# Mutating a nanobody against a UPF0033 domain

Our target is a UPF0033 domain-containing protein from Alphaproteobacteria, possibly just one domain of it.

The target sequence: MQKKIMNIINLSGEVCPMTFVKTRLAIEKINYGERIKVIFDSSEAEVNVPRSLKELNHKIIEINKLDQNNFYIIIEK

The site lies across the target's strands, where I8, I39, L66 and Y72 offer a hydrophobic surface among polar residues such as N10, K37, E62 and N70. Neighbouring loops add S12, G13, E14 and D41.

Our binder is a nanobody, and it starts as: QVQLVESGGGLVQAGGTLKLSCAASGSTDGIFNMAWYRQAPGKQRELVASINSNVPNRYADSVKGRFTISKDNAENTLYLRMNSLKPEDTAVYYCKALYDYYDRVRLYWGQGTQVTVSS

Structure prediction before any mutation:
Amino acid sequence: MQKKIMNIINLSGEVCPMTFVKTRLAIEKINYGERIKVIFDSSEAEVNVPRSLKELNHKIIEINKLDQNNFYIIIEK
Amino acid sequence: QVQLVESGGGLVQAGGTLKLSCAASGSTDGIFNMAWYRQAPGKQRELVASINSNVPNRYADSVKGRFTISKDNAENTLYLRMNSLKPEDTAVYYCKALYDYYDRVRLYWGQGTQVTVSS
């Protein structure tokens, strides 16, 4: 699954805490060393999701802002 | 790259129906998500409906049962059929596309189309 770093989980429309809950569920479904790309459309999630991922020691590779309210996070298990 | 053009907005009485269109042109093969958002005066832009491959369409709670999102893949055109319109549906409606280009996501917006629902 070289395509595993190409896995995209679109969480546009989700609100906290479901943004983080669904991100965790997506991480649980991948193998160690694999990456996912998770997309959000909430500025609240931009604060809350990275904070929660760091608190649980999840590895954030990259955060990319697409516009004022849209961003994505690349996460490695 | 990708251009999105909305149409079909207008003035309609409460209880009425409108059908919005969003024509996508350019290099559209990488589009993996399309959605309708709306922005009422003084409010933040909000998701109305989203269409994805392989998952059920998503709707804002305020429009469930009244609005239907669909896409004509042959024409690369996204639709929003809006039934039972209410004054609170008054907003500029925007088409959004998410595009997968190698390891990066790109986002495209249309110019918006005005929907005004009179009571």
């Amino acid at each position: 699954m070289q395509k595993k770093i190409m896995n995209i989980i679109n969480l546009s429309g989700e609100v906290c805490p479901m943004t983080f809950v669904k991100t965790r569920l997506a991480i649980e479904k991948i193998n160690y060393g694999e990456r996912i790309k998770v997309i959000f459309d909430s500025s609240e999630a931009e604060v809350n999701v990275p904070r929660s991922l760091k608190e649980l020691n999840h590895k954030i590779i990259e955060i990319n802002k697409l516009d004022q309210n849209n961003f994505y996070i690349i996460i490695e298990k | 790259q990708v251009q999105l053009v909305e149409s079909g907005g207008g003035l309609v009485q409460a209880g009425g129906t409108l059908k919005l269109s969003c024509a996508a042109s350019g290099s559209t093969d990488g589009i993996f998500n399309m959605a309708w958002y709306r922005q009422a005066p003084g409010k933040q832009r909000e998701l109305v409906a989203s269409i994805n491959s392989n998952v059920p369409n998503r709707y804002a709670d305020s429009v469930k049962g009244r609005f239907t999102i669909s896409k004509d893949n042959a024409e690369n055109t996204l639709y929003l059929r809006m039934n039972s319109l209410k004054p609170e549906d008054t907003a500029v409606y925007y088409c959004k596309a998410l595009y997968d280009y190698y390891d990066r996501v790109r986002l495209y917006w249309g110019q918006g189309t005005q929907v005004t629902v009179s009571s």

Numbering is sequential along each chain. Every structure and outcome here is a model's prediction, plausible but never measured. We build each mutant on the best design so far, the reference, and compare the two.

## L107Q

Here is the call for L107Q: predicted binding is sharply down. In CDR3, L107 rests against the target's L66 and N70. With glutamine, the model cannot place the binder reliably, which suggests that a polar amide is a poor partner for L66.

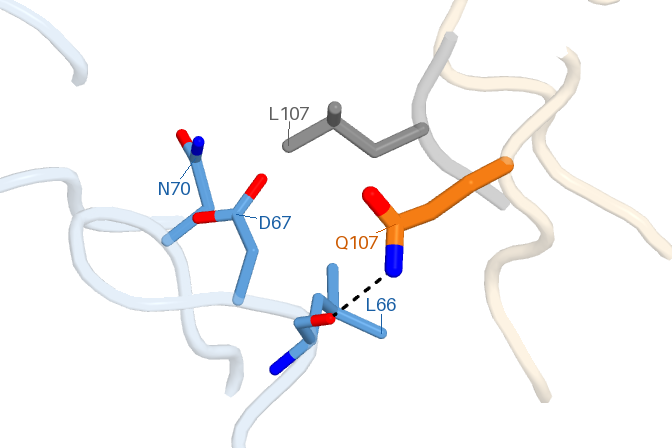
L107Q beside the target's L66, D67 and N70, with the old side chain gray, the new one orange and target residues blue. Here and below, any dashes link polar atoms that lie close in one sampled model; the discussion ignores those that don't recur across predictions.

## L98Y and D100I

Next is L98Y with D100I. The predicted verdict: a badly impaired binder. In CDR3, L98 touches the target's I39 and D100 its I8, but the mutant has no dependable pose. Tyrosine may be too bulky, though we cannot separate the two mutations.

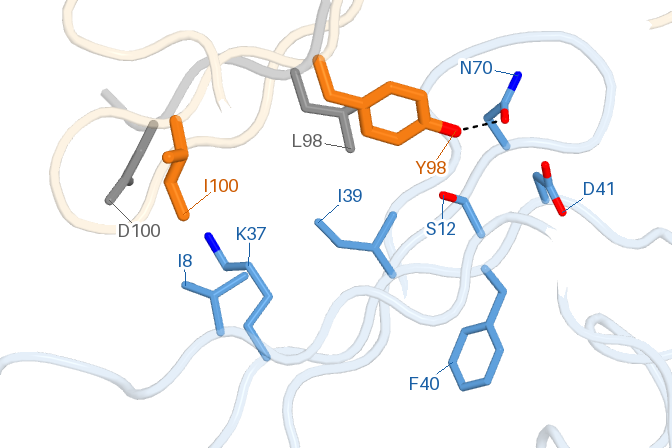
L98Y and D100I near the target's I8, K37 and I39.

## N54G and Y102K

Carrying N54G and Y102K, the binder is predicted to bind better than the reference. Position 54, in CDR2, has no lasting target contact either way. In CDR3, Y102 grazes the target's K37, while lysine holds no contact. The binder's R58 even loses its hydrogen bond to the target's S12 backbone, so the contacts don't explain the gain. We keep both mutations.

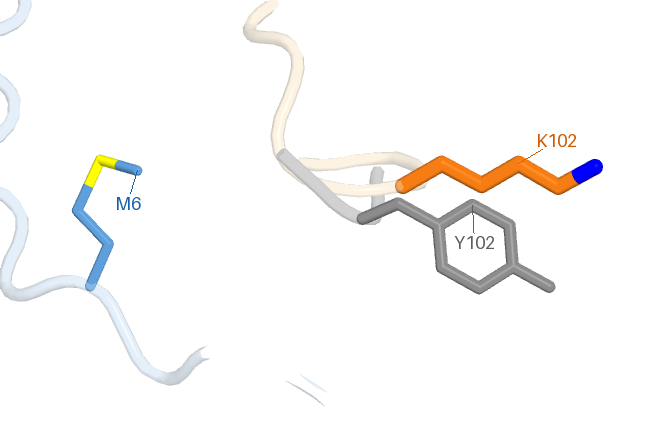
Y102K with the target's M6.

## D103N and L107N

What D103N and L107N do, basically, is slash predicted binding. The backbone of D103, in CDR3, hydrogen-bonds to the target's K37, and L107 covers its L66. No reliable pose remains. A polar residue at 107 echoes L107Q, but the lost charge at 103 could matter too.

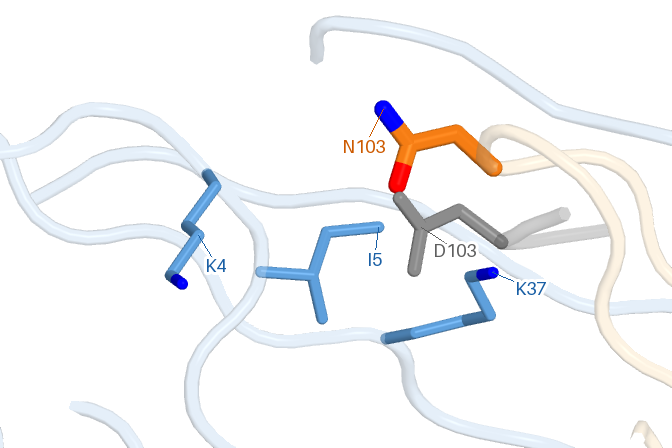
D103N near the target's K4, I5 and K37.

## F32W and R104S

With F32W and R104S, modelled binding is greatly diminished. F32, in CDR1, lies against the target's I8 and I39, while R104, in CDR3, only brushes its K37, E62, N64 and Y72. The mutant's placement is uncertain. Tryptophan might crowd the isoleucines, or serine might give up a useful positive charge.

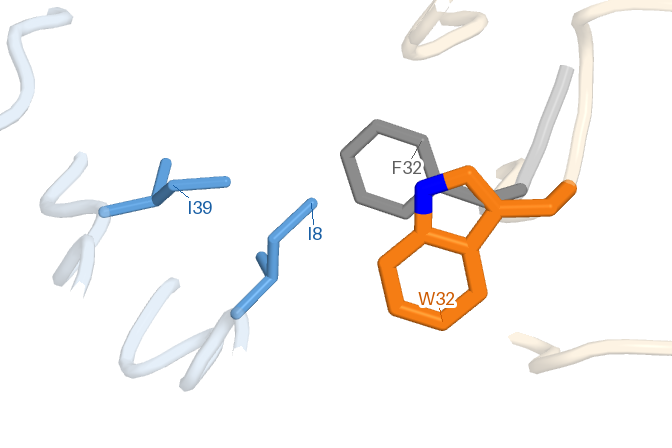
F32W by the target's I8 and I39, with the mutant laid onto the reference's pose.

## R104P

The call for R104P: predicted binding is far down. Of arginine's light contacts, proline retains only a touch of the target's Y72. The binder's D103 and V105 also lose their backbone hydrogen bonds to the target's K37 and Y72. Proline's ring probably distorts this stretch of CDR3.

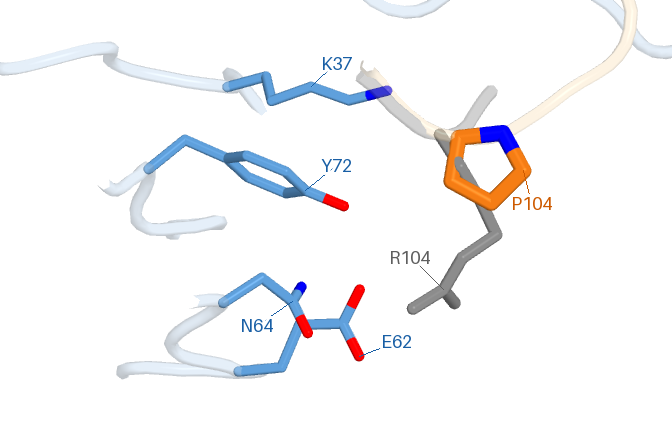
R104P with the target's K37, E62, N64 and Y72.

## L98M

For L98M, the predicted verdict is a severely impaired binder. Methionine meets the target's I39 just as leucine does, and the binder's R58 regains its bond to the target's S12 backbone. The contacts don't account for the drop; perhaps leucine's branched shape fits better.

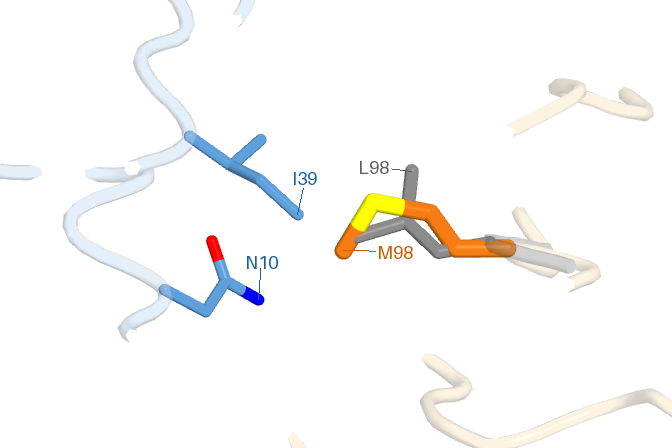
L98M with the target's N10 and I39.

## R58N and V105L

Carrying R58N and V105L, the binder is about unchanged in predicted binding. In CDR2, R58 has a salt bridge to the target's E14 and a hydrogen bond to its G13 backbone, but sits near its like-charged K22. Asparagine merely skims the target's S12.

In CDR3, leucine keeps valine's contacts with the target's K37, I39 and Y72, including the backbone bond to Y72, and the binder's D103 gains a salt bridge to K37. Gains and losses may cancel. The reference stays.

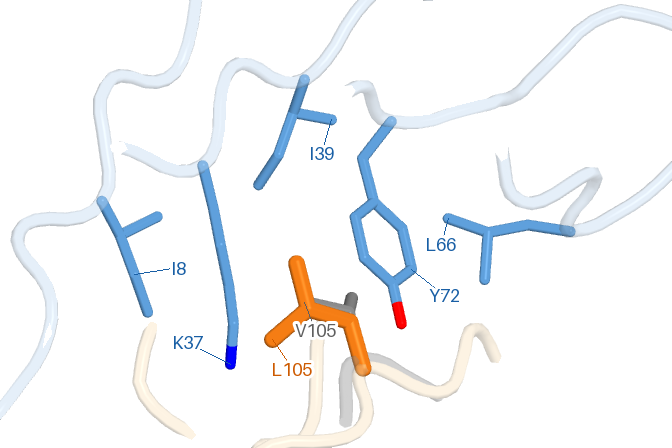
V105L among the target's K37, I39, L66 and Y72.

## L98R and D103Y

What L98R and D103Y do is cut predicted binding drastically. L98's contact with the target's I39 and D103's backbone bond to its K37 give way to an unreliable pose. A charge against isoleucine is a plausible cause, though the pair alone cannot show that.

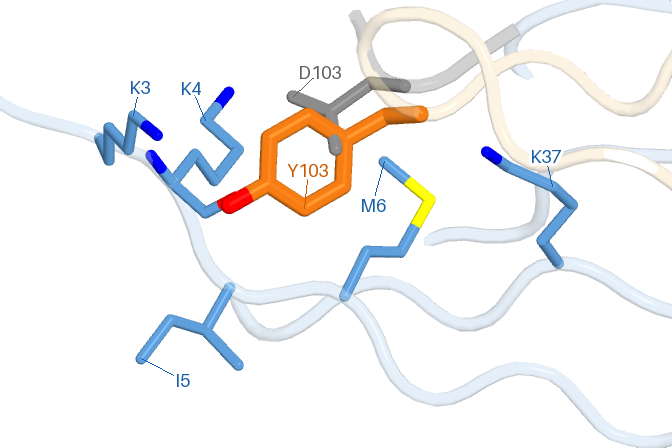
D103Y near the target's K3, K4 and K37, with the mutant laid onto the reference's pose.

## D103Y

With D103Y alone, modelled binding is diminished. Tyrosine keeps the backbone bond to the target's K37, leans on its K3 and K4, and hydrogen-bonds to the K4 backbone. Despite those additions, an acid seems to suit these lysines better. The drop is milder than the previous one, suggesting that L98R does harm of its own.

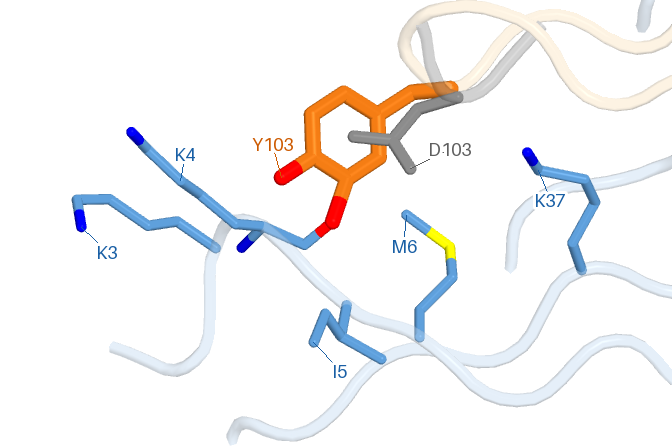
D103Y with the target's K3, K4 and K37.

## V105S

Here is the call for V105S: predicted binding is down. Serine hydrogen-bonds to the target's K37 and still touches its Y72, but loses valine's contact with I39 and backbone bond to Y72. Elsewhere, the binder's D103 picks up the target's M6, while its Y37 no longer nestles against the target's D41. A small hydroxyl apparently cannot replace the hydrophobic cover.

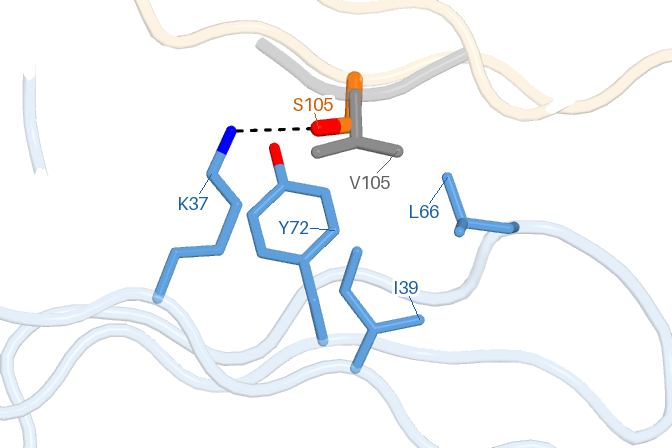
V105S with the target's K37, I39, L66 and Y72.

## F32W and D103N

Now F32W with D103N. The predicted verdict: a heavily impaired binder. The reference has F32 on the target's I8 and I39 and D103 bonded to its K37; the mutant has no trustworthy pose. Both mutations appear in earlier unfavourable pairs, but neither is tested alone.

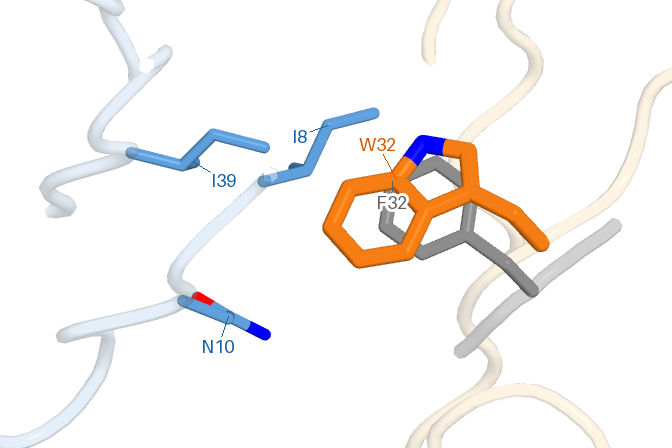
F32W with the target's I8, N10 and I39.

## V55E and D100L

Carrying V55E and D100L, the binder improves on the reference in predicted binding. Position 55, in CDR2, makes no sustained target contact before or after. Leucine at 100 meets the target's I8 as aspartate does, and the binder's D103 gains a salt bridge to the target's K37. A hydrophobic partner should suit I8 better than an acid, though V55E may contribute. Both are carried forward.

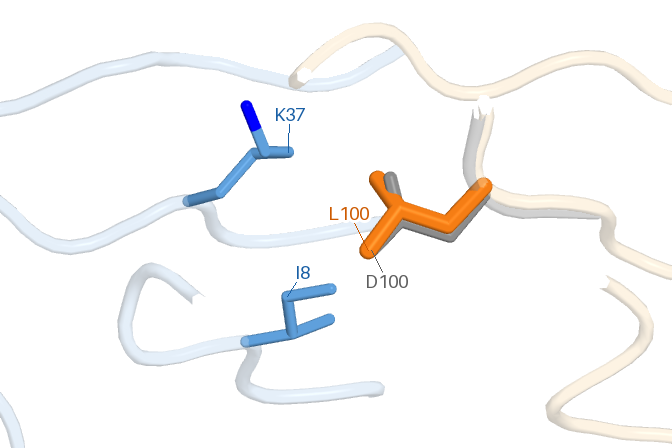
D100L with the target's I8 and K37.

## L100P and D103E

What L100P and D103E do is reduce predicted binding steeply. Proline loses leucine's contact with the target's I8. Glutamate keeps the backbone bond to its K37 but not the salt bridge, so charge alone may not be enough. The binder's N52 gains a hydrogen bond to the target's N10, apparently too little to compensate.

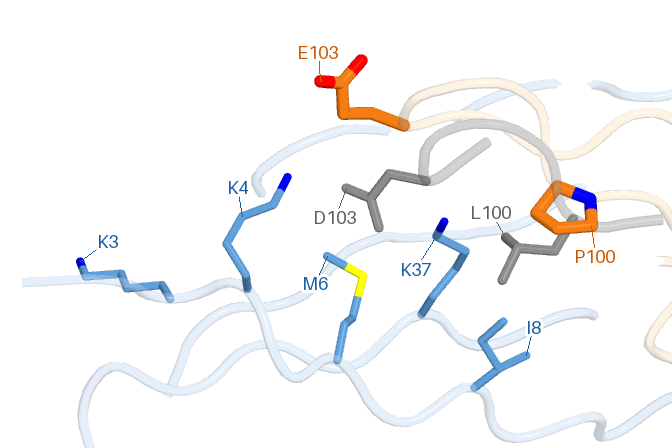
L100P and D103E near the target's K4, I8 and K37.

## Y99R

With Y99R, modelled binding is enhanced. Neither residue at this CDR3 position stays in touch with the target. However, N52, in CDR2, now lies against the target's N10 and hydrogen-bonds to it. The benefit may be indirect, through how the loops settle. This becomes the reference.

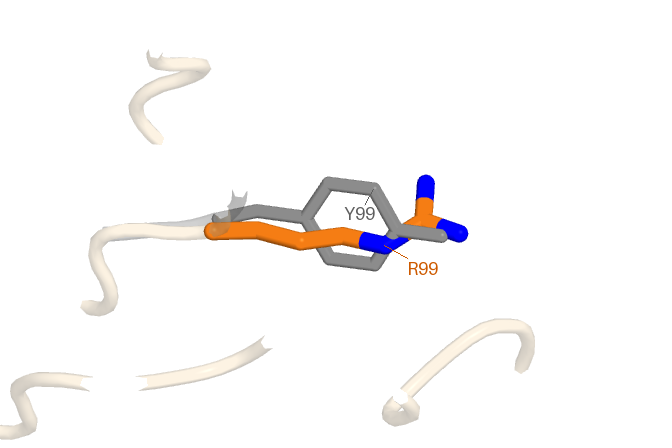
Y99R, with no target residue close enough to be drawn.

## N52Y and K96Y

The call for N52Y with K96Y: predicted binding is far down. N52 hydrogen-bonds to the target's N10, and K96, in CDR3, to its N70. With tyrosines, the model finds no convincing pose. Either ring could be too large for these polar pairings.

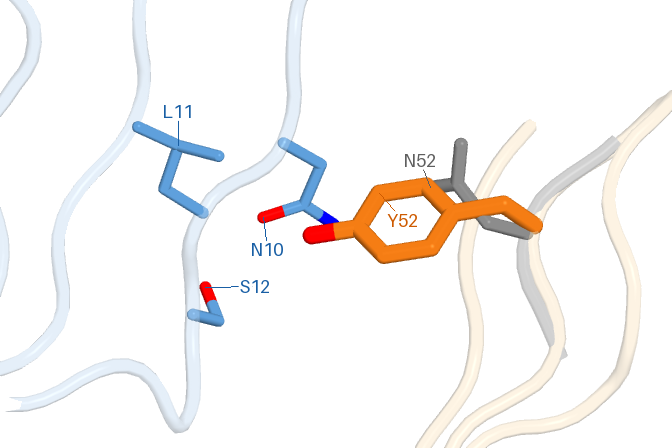
N52Y by the target's N10, L11 and S12, with the mutant laid onto the reference's pose.

## R58I and R104D

For R58I with R104D, the predicted verdict is a strongly impaired binder. Isoleucine loses R58's hold on the target's S12, G13 and E14. R104 by now has a salt bridge to the target's E62 and a hydrogen bond to its N64; aspartate only grazes its K37.

The binder's N52 also loosens against the target's N10, and its V105 loses I39 and the backbone bond to Y72. Since R58N is tolerated alongside V105L, I suspect the charge reversal near E62, but it isn't isolated.

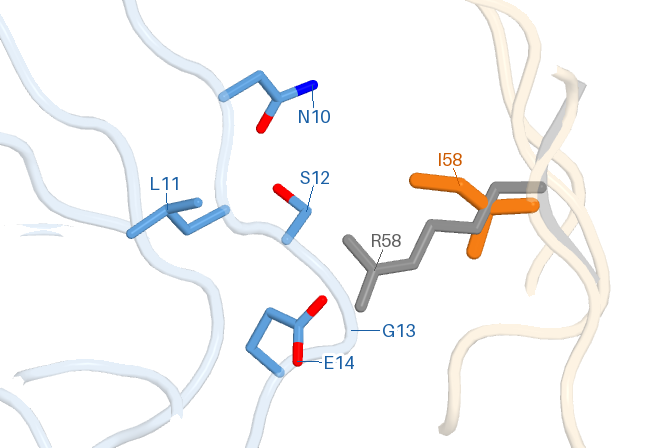
R58I beside the target's S12, G13 and E14.

## The best design

The best design carries N54G, V55E, Y99R, D100L and Y102K. It is predicted to bind far better than the start, with a confidently modelled interface.

Its sequence: QVQLVESGGGLVQAGGTLKLSCAASGSTDGIFNMAWYRQAPGKQRELVASINSGEPNRYADSVKGRFTISKDNAENTLYLRMNSLKPEDTAVYYCKALRLYKDRVRLYWGQGTQVTVSS

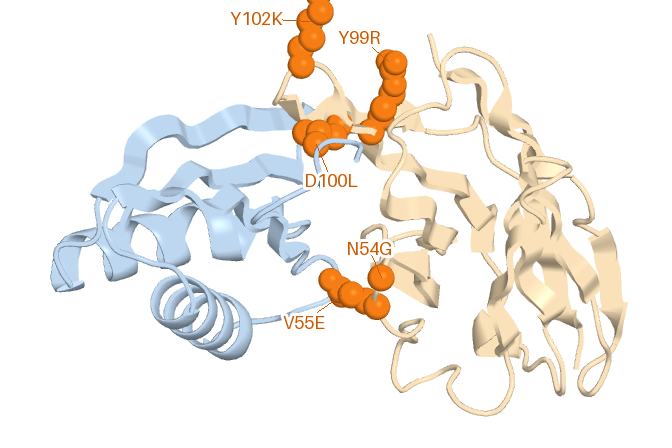
The final complex, with the target pale blue, the binder pale orange and side chains that differ from the start as orange spheres.

## What this target wants

The predictions favour a hydrophobic centre: binder F32, L98 and L100 over the target's I8 and I39, V105 on its I39 and Y72, and L107 on its L66. Shape seems to matter, since even methionine fares badly at 98, while 105 may accept leucine.

Around that centre, they favour complementary polar partners: binder D103 for the target's K37, R104 for its E62 and N64, N52 for its N10, and K96 for its N70. Binder R58 pairs with the target's E14 but may be replaceable. Framework residues Y37, L47 and W109 meet the target's D41, G13 and D67, respectively, and remain untested.

The predictions argue against polar residues at 105 or 107, proline at 104 and tyrosine at 103. Larger rings at 32, 52, 96 and 98 look unfavourable too, though only in paired mutations. And they reward looking beyond the contacts: every predicted improvement includes a position that has no lasting hold on the target.